# A helical minibinder against an Anaerolineae nucleotidyltransferase family protein

The target is a nucleotidyltransferase family protein from an Anaerolineae bacterium, and the chain shown may be only one domain of it.

Target sequence: MATLNITLFPQNREHFARLLAFGQDVLDVCSDLKIMPILNASLAVFVYTQNREMVVNDIDMLIPEANFSKLGDALAKHGMQVELKPYHVLRVLRDDLKIDFDSQDYWPPVWGISLSETHIITLFGKFQVKIMALHDLICTYQVGALQDANRSADYQTKLKALERVQGPPE

The site spans strands, loops and helices, and it mixes aromatic and aliphatic side chains with charged ones. The binder is an 83-residue miniprotein that meets it mainly through its third and fourth helices.

Starting binder sequence: RTAEEITDEAMRLIRAADRLGRRRFRRELRRLFRRNGLEELTDLAENTIRFVDELADGRADEQDVDAFRRYFRARVGPYRASQ

Here is the predicted structure of the unmutated complex.
Amino acid sequence: MATLNITLFPQNREHFARLLAFGQDVLDVCSDLKIMPILNASLAVFVYTQNREMVVNDIDMLIPEANFSKLGDALAKHGMQVELKPYHVLRVLRDDLKIDFDSQDYWPPVWGISLSETHIITLFGKFQVKIMALHDLICTYQVGALQDANRSADYQTKLKALERVQGPPE
Amino acid sequence: RTAEEITDEAMRLIRAADRLGRRRFRRELRRLFRRNGLEELTDLAENTIRFVDELADGRADEQDVDAFRRYFRARVGPYRASQ
Repeated sequence: MATLNITLFPQNREHFARLLAFGQDVLDVCSDLKIMPILNASLAVFVYTQNREMVVNDIDMLIPEANFSKLGDALAKHGMQVELKPYHVLRVLRDDLKIDFDSQDYWPPVWGISLSETHIITLFGKFQVKIMALHDLICTYQVGALQDANRSADYQTKLKALERVQGPPE
Repeated sequence: RTAEEITDEAMRLIRAADRLGRRRFRRELRRLFRRNGLEELTDLAENTIRFVDELADGRADEQDVDAFRRYFRARVGPYRASQ
């Protein structure tokens, strides 16, 4: 089925509920601007695995870098803090909550992936967003585990969970 | 010298930036770039200075340092391979 209905919360339920409300407000702005982000990282891992033991502190999505200015301006008009990071990330903050928009133009080549196989999901019965294909998401964690020794154990845990979902190779 | 070794040296310099001061940091960064044949990567040098400013302002945590390290390495690796 192309539609995933996320009804399970990760381990950090109270923080995740607030993160989710923030994400919905941000995605409403994206929708008004006709921007359809591509979900990646921990929330994408949670969508695929539905692993209640995960902690999801942030939302990470890809958009074309050309949209950073337009989206950033719109989010700021809605009272959110917006930071353009010097590594191709547009960061959005509200209280202790963080959403990062990674450049769709810069980061996928760094991870050795194409985004040609993304597919659409429905989050929380409301929003259509794209999600990174499972094999691409696995690749991002493989690359991350090799390049970031400080995060390697966390990346390997997520990689193992994703590989369990993918099943045997072939 | 590998892209990883160059990146590690750059990250050590970034971590030392507050102790060095702005003028000396910029001089040492320029020397690092020259020593490793990276003079043409002016965008990377400028973004490194911006990142140091974010660290000094308390607007970057350890996850941001990890992200900048990956960015730096990803810029240097392909460039040096093409030389």

At the outset, the binder's third helix lies against target Pro86, and its fourth runs from target Tyr87 past Trp107 to Val110. The binder also forms salt bridges with target Lys85, Arg91 and Asp148. All structures and binding outcomes here come from computational prediction, and none has been measured in an experiment. Each round mutates the best design so far and is compared with it.

Round 1. The mutations p.Arg50Ala + p.Tyr71Phe lower predicted affinity. In the binder's third helix, Ala50 still touches target Pro86 but cannot make the arginine's hydrogen bond to the backbone of target Leu84. In the fourth, Phe71 keeps the packing against target Tyr87, His88, Tyr106 and Trp107 but loses a backbone hydrogen bond with Tyr106. Binder Arg69 and Ala74 also lose their contacts. Either mutation could be responsible, and neither is kept.

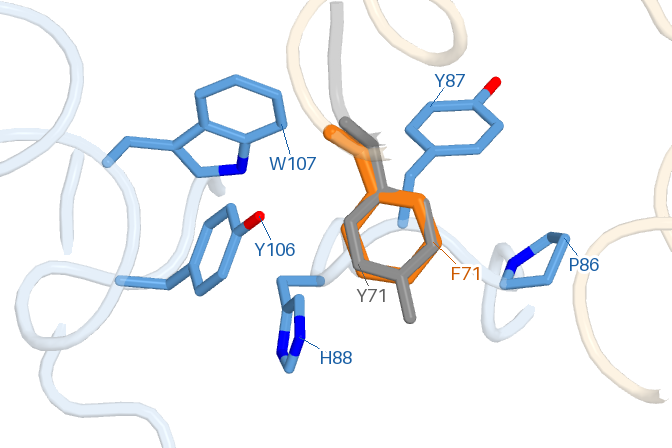
The p.Tyr71Phe mutation near target Tyr87, His88, Tyr106 and Trp107, with the old side chain gray, the new one orange and target residues blue. Here and below, any dashes link polar atoms that lie close in one sampled model; only those that persist from model to model count as bonds in the text.

Round 2. With p.Arg70Tyr + p.Ala74Phe, predicted affinity is lower. Both positions lie in the fourth helix, where Arg70 pairs with target Asp148 and Ala74 touches target Val110. The variant cannot be placed reliably on the target, so its contacts are unknown. The lost charge and the bulk of the new rings are both possible causes. The starting design stays.

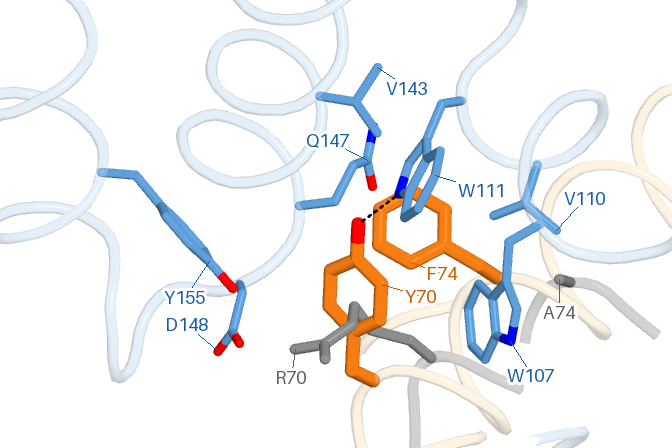
The p.Arg70Tyr + p.Ala74Phe mutations near target Trp107, Val110, Gln147 and Asp148.

Round 3. The pair p.Phe51Trp + p.Arg59Asp gives much lower predicted affinity and is dropped. Binder Phe51 normally rests on target Pro86 and Tyr87, while Arg59, in the loop between the contacting helices, makes a backbone hydrogen bond with target Lys85. No dependable binding geometry emerges. The larger ring may fit poorly, or the charge reversal may disturb the loop.

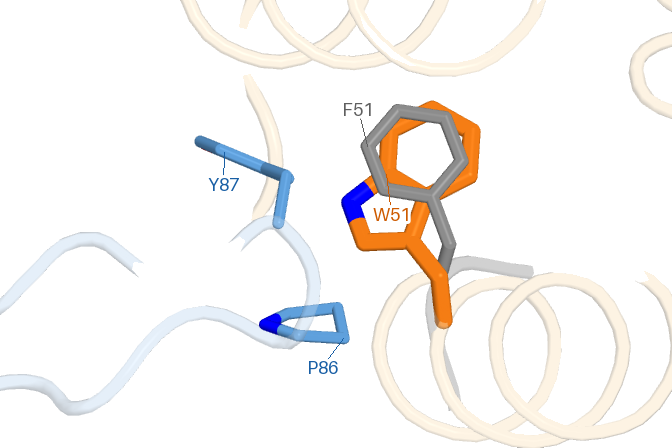
The p.Phe51Trp mutation beside target Pro86 and Tyr87.

Round 4. Predicted affinity falls with p.Arg59Lys + p.Tyr71Phe. Both changes are conservative: lysine keeps the loop's positive charge, and phenylalanine keeps an aromatic ring at binder position 71. Even so, the placement of the binder becomes uncertain, and the original hydrogen bonds to target Lys85 and Tyr106 cannot be assessed. The pair is discarded.

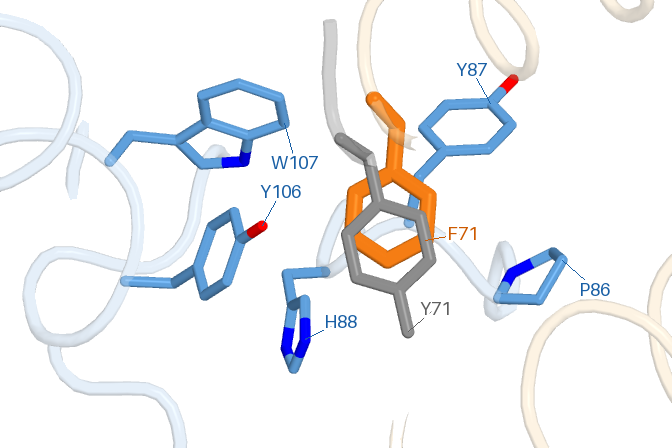
The p.Tyr71Phe mutation among target Pro86, Tyr87, His88, Tyr106 and Trp107.

Round 5. For p.Asn47Glu + p.Arg59Leu, predicted affinity is far lower. The first mutation puts a charge where the third helix touches target Pro86, and the second removes one from the loop by target Lys85. The modelled complex is too uncertain to interpret. Every variant so far that replaces binder Arg59 has fared worse, though always with a second mutation present. Neither change is retained.

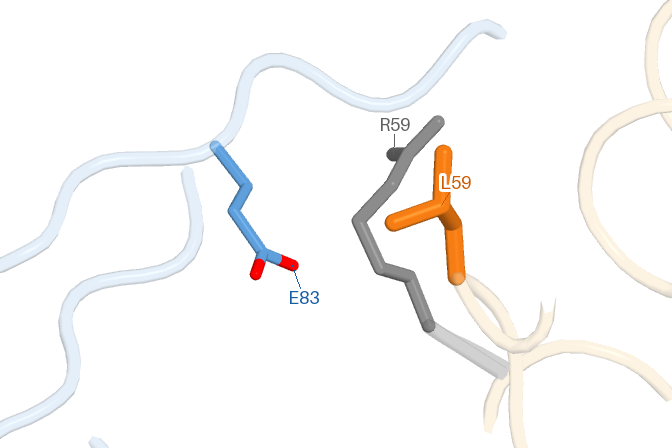
The p.Arg59Leu mutation near target Glu83.

Round 6. Combining p.Asn47Pro + p.Ala74Phe leaves predicted affinity about the same. Binder Phe74 reaches target Tyr106 and Pro109 as well as Val110, so there is room for a ring here. Pro47, however, only grazes target Pro86. Binder Tyr71 also loses target Trp107, and Arg69 loses its hydrogen bond to the backbone of target Gln147. Gains and losses may cancel, and the starting design remains the best design so far.

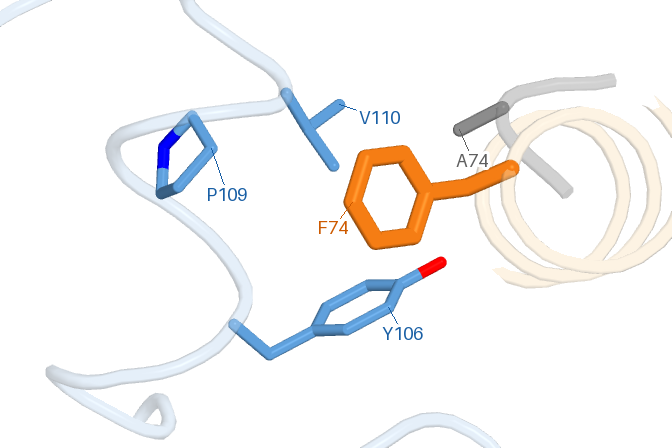
The p.Ala74Phe mutation beside target Tyr106, Pro109 and Val110.

Round 7. On its own, p.Arg70Thr lowers predicted affinity. Threonine cannot reproduce the salt bridge with target Asp148, and no reliable arrangement of the complex is found. A plausible reading is that this short, branched side chain gives up the arginine's contact and supplies nothing in its place. Arg70 stays.

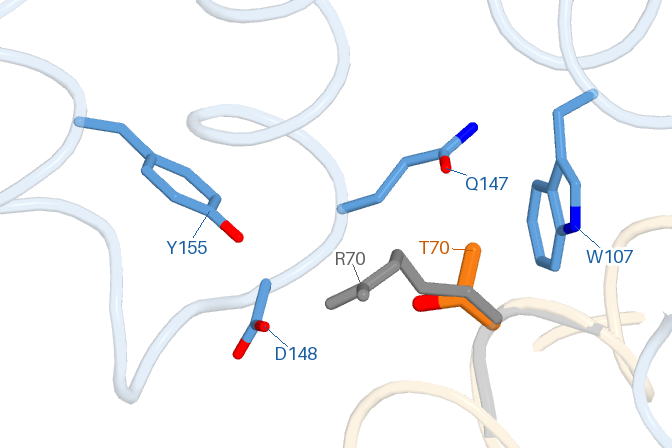
The p.Arg70Thr mutation, laid onto the earlier design's pose, near target Trp107, Gln147 and Asp148.

Round 8. The single mutation p.Asp64Asn makes predicted affinity much lower. Early in the fourth helix, Asp64 forms a salt bridge with target Arg91 and a hydrogen bond with target Tyr87. The variant has no trustworthy pose. Because asparagine is nearly the same shape as aspartate, the missing negative charge is the likely cause. The aspartate is retained.

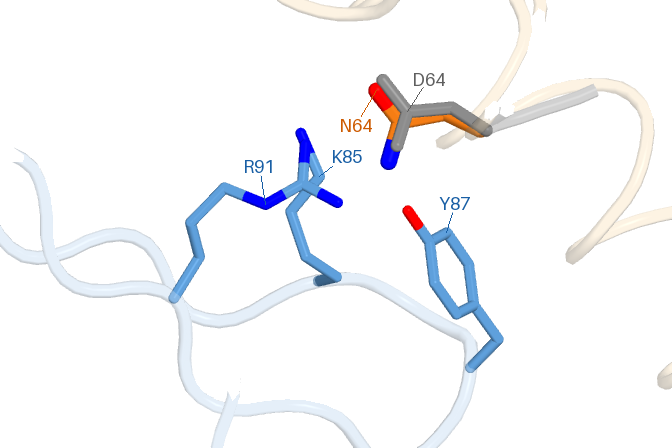
The p.Asp64Asn mutation, laid onto the earlier design's pose, near target Lys85, Tyr87 and Arg91.

Round 9. Predicted affinity is essentially unchanged by p.Tyr71Phe + p.Ala74Leu. Binder Phe71 keeps the tyrosine's packing without its backbone hydrogen bond, and Leu74 meets target Gln147 instead of Val110. Binder Arg73 takes over from Arg69 in hydrogen bonding to Gln147, and Asp64 gains a salt bridge with target Lys85, while binder Phe51 leaves target Tyr87. Phenylalanine at position 71 thus appears tolerable in this setting, but the pair is not adopted.

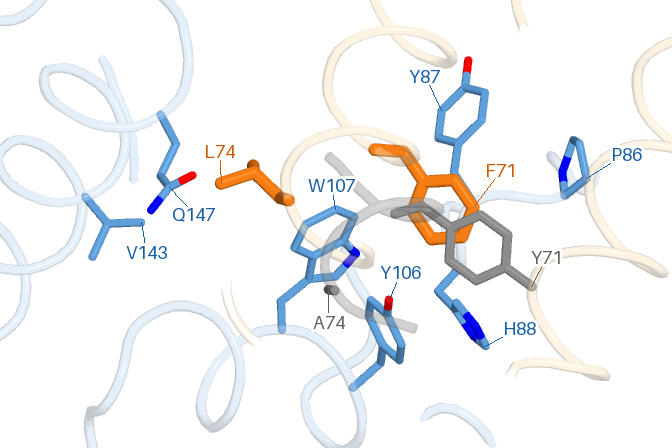
The p.Tyr71Phe + p.Ala74Leu mutations near target Tyr87, Tyr106, Trp107 and Gln147.

Round 10. With p.Arg50Asn alone, predicted affinity drops sharply. Binder Arg50 lies across target Pro86 and donates a hydrogen bond to the backbone of target Leu84. The variant's position on the target is unresolved, but asparagine is probably too short to do both jobs. This fits the loss of that bond with alanine in round 1. The mutation is rejected.

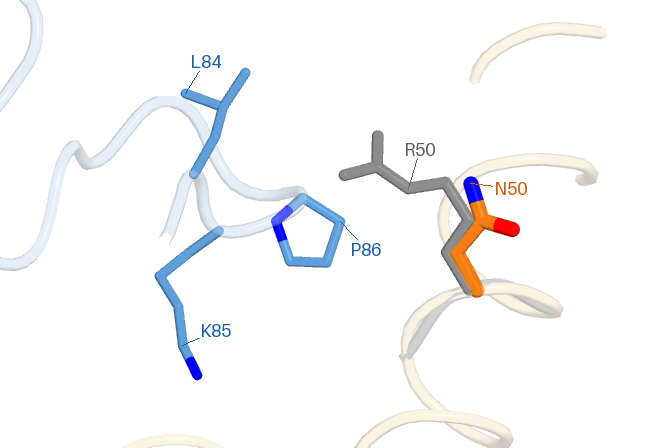
The p.Arg50Asn mutation, laid onto the earlier design's pose, beside target Leu84, Lys85 and Pro86.

Round 11. The pair p.Ala67Val + p.Arg70Met raises predicted affinity. In the fourth helix, Val67 keeps the contact with target Tyr87 and adds Trp107. Met70 trades the salt bridge with target Asp148 for packing against Trp107 and Gln147. Binder Asp66 gains a salt bridge with target Arg151, although some packing on target Pro86 and the hydrogen bond from binder Asp64 to target Tyr87 are lost. Covering the tryptophan with nonpolar side chains probably outweighs the losses, and position 70 evidently need not be charged. Both mutations are carried forward.

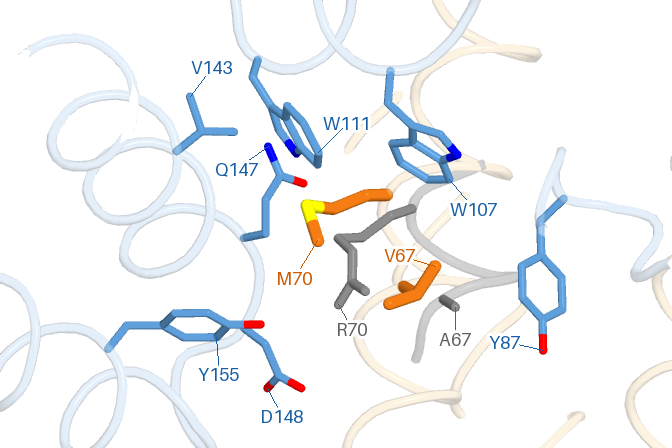
The p.Ala67Val + p.Arg70Met mutations near target Tyr87, Trp107, Gln147 and Asp148.

Round 12. Predicted affinity is higher with p.Glu62Asp. Near the start of the fourth helix, Glu62 only brushes target Arg151, and the shorter Asp62 has no persistent contact with the target. The contacts do not explain the gain. This variant becomes the best design so far.

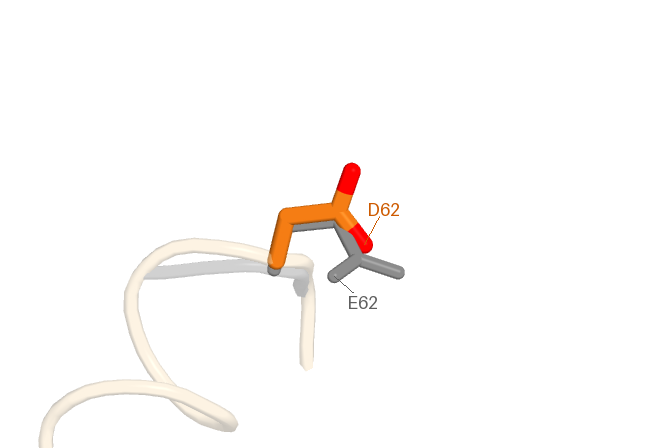
The p.Glu62Asp mutation, with no target residue close enough to be drawn.

Round 13. Introducing p.Asn47Leu + p.Val67Ile makes predicted affinity far lower. Binder Leu47 still rests on target Pro86, and Ile67 on target Tyr87 and Trp107. Elsewhere, binder Tyr71 loses Trp107, while binder Asp61 and Gln63 form new polar contacts with target Lys98, and Gln63 also with target Asp60. These changes suggest a shift in how the binder sits, perhaps from crowding by isoleucine, though the leucine cannot be excluded. Both are set aside.

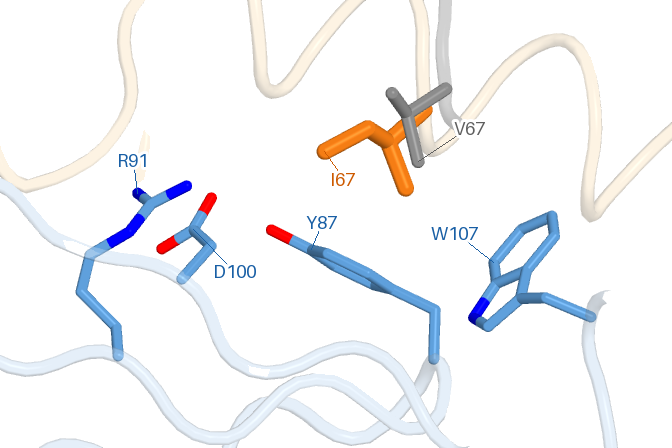
The p.Val67Ile mutation near target Tyr87, Arg91, Asp100 and Trp107.

Round 14. With p.Ala60Ser + p.Ala74Tyr, predicted affinity rises. In the binder's loop, Ser60 makes a hydrogen bond to target Lys85 where alanine had no lasting contact. Tyr74 spreads over target Tyr106, Pro109 and Val110, as phenylalanine does in round 6. The backbone hydrogen bonds from binder Arg59 to Lys85 and from binder Tyr71 to Tyr106 are also regained. Either mutation, or both, may account for the improvement, and they are kept together.

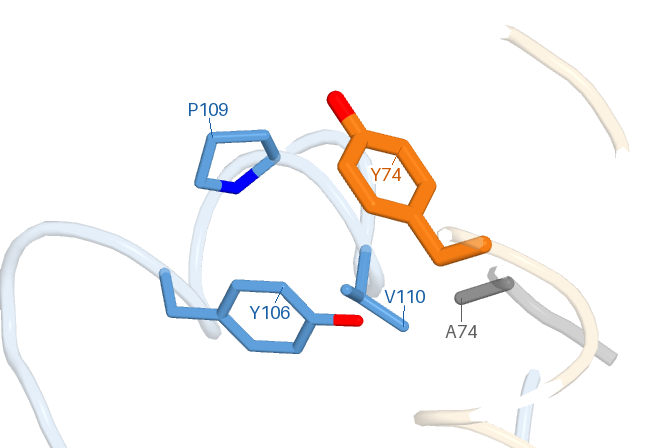
The p.Ala74Tyr mutation beside target Tyr106, Pro109 and Val110.

Round 15. The mutations p.Met70Phe + p.Arg73Lys give much lower predicted affinity. Binder Phe70 adds target Val110 and Val143 to the methionine's contacts with Trp107 and Gln147. Lys73 makes a hydrogen bond to target Gln147, which the arginine hardly reached. These extra contacts do not explain the decline. A rigid ring may suit position 70 less well than flexible methionine, in keeping with round 2, but neither round tests the ring alone. The pair is dropped.

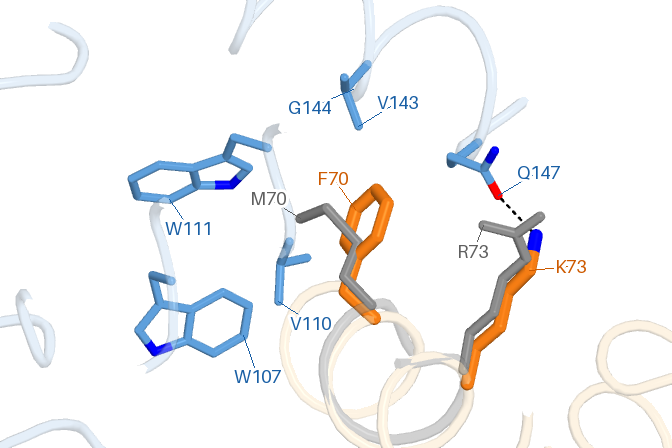
The p.Met70Phe + p.Arg73Lys mutations near target Trp107, Val110, Val143 and Gln147.

Round 16. Predicted affinity is far lower with p.Arg59Gln. The loop's backbone hydrogen bond with target Lys85 survives, so the contacts leave the loss unexplained. This round isolates the position and shows that its side chain matters to the prediction. Since the lysine variant in round 4 also fares worse, arginine may offer something beyond positive charge, such as support for the loop's shape. Arg59 stays.

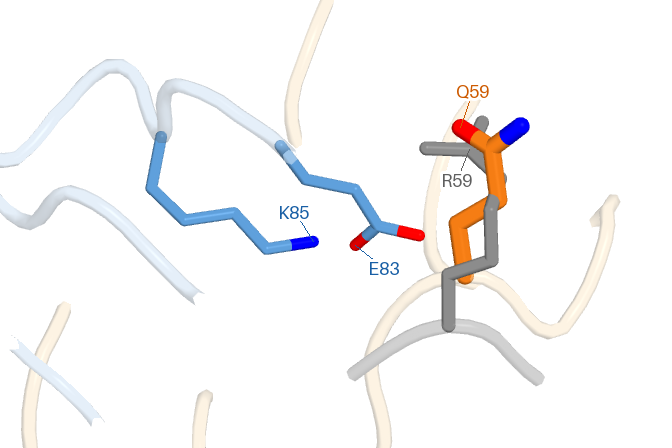
The p.Arg59Gln mutation near target Glu83 and Lys85.

Round 17. For p.Asp66Ser + p.Arg69Lys, predicted affinity is higher. In the fourth helix, Asp66 pairs with target Arg151 but also presses against the negatively charged target Asp148. Ser66 gives up the salt bridge and replaces the like-charge contact with a hydrogen bond to Asp148. Lys69 bonds to the backbone of target Gln147, a residue the arginine also engaged. Relief of repulsion is a plausible cause, though the mutations are not tested separately. Both are kept.

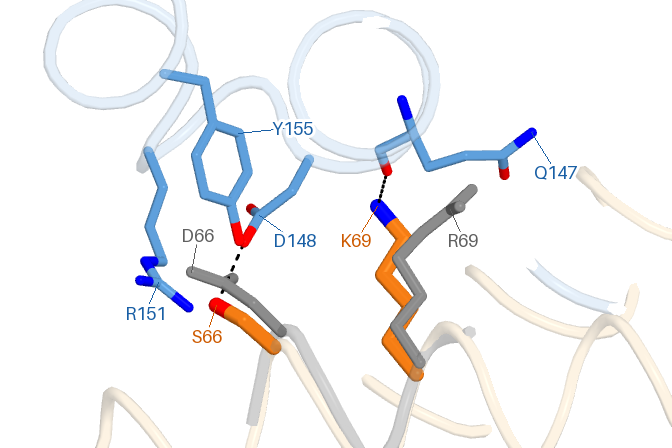
The p.Asp66Ser + p.Arg69Lys mutations near target Gln147, Asp148 and Arg151.

The design from round 17 is the best overall, with a confidently modelled interface and far higher predicted affinity than the start. It carries p.Ala60Ser + p.Glu62Asp + p.Asp66Ser + p.Ala67Val + p.Arg69Lys + p.Arg70Met + p.Ala74Tyr.

Final binder sequence: RTAEEITDEAMRLIRAADRLGRRRFRRELRRLFRRNGLEELTDLAENTIRFVDELADGRSDDQDVSVFKMYFRYRVGPYRASQ

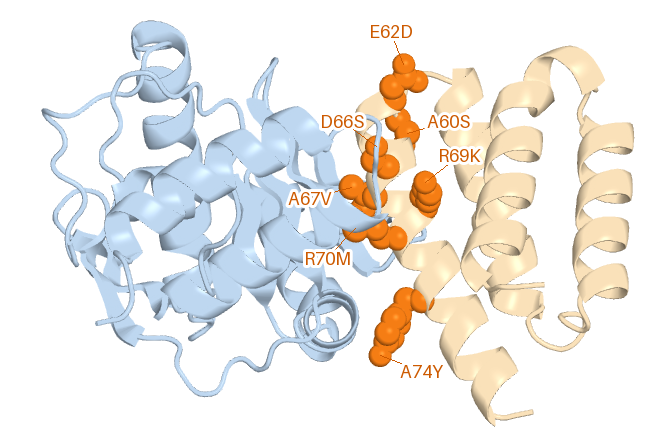
The final complex, with the target pale blue, the binder pale orange and the side chains that differ from the start shown as orange spheres.

Against this target, the predictions favor a nonpolar and aromatic face on the binder's fourth helix. Val67 and Met70 cover target Trp107, while binder Phe51, Phe68 and Tyr71 join Val67 around target Tyr87. Binder Tyr71 also reaches target His88, Tyr106 and Trp107, and Tyr74 lies over target Tyr106, Pro109 and Val110.

Around that face, the predictions favor specific polar partners. Single mutations give the clearest support for a long arginine at binder position 50 reaching the target Leu84 backbone, a negative charge at 64 facing target Arg91, arginine at 59 and, for unclear reasons, aspartate at 62. Small hydroxyl side chains at 60 and 66, facing target Lys85 and Asp148, and lysine at 69 are supported only as parts of pairs. Binder Glu54 provides a further salt bridge with target Lys85.

The predictions argue against shortening Arg50, neutralizing Asp64, replacing Arg59 or placing threonine at 70. With less certainty, they also disfavor a ring at 70, tryptophan at 51, a side chain larger than valine at 67 and an acidic side chain beside target Asp148.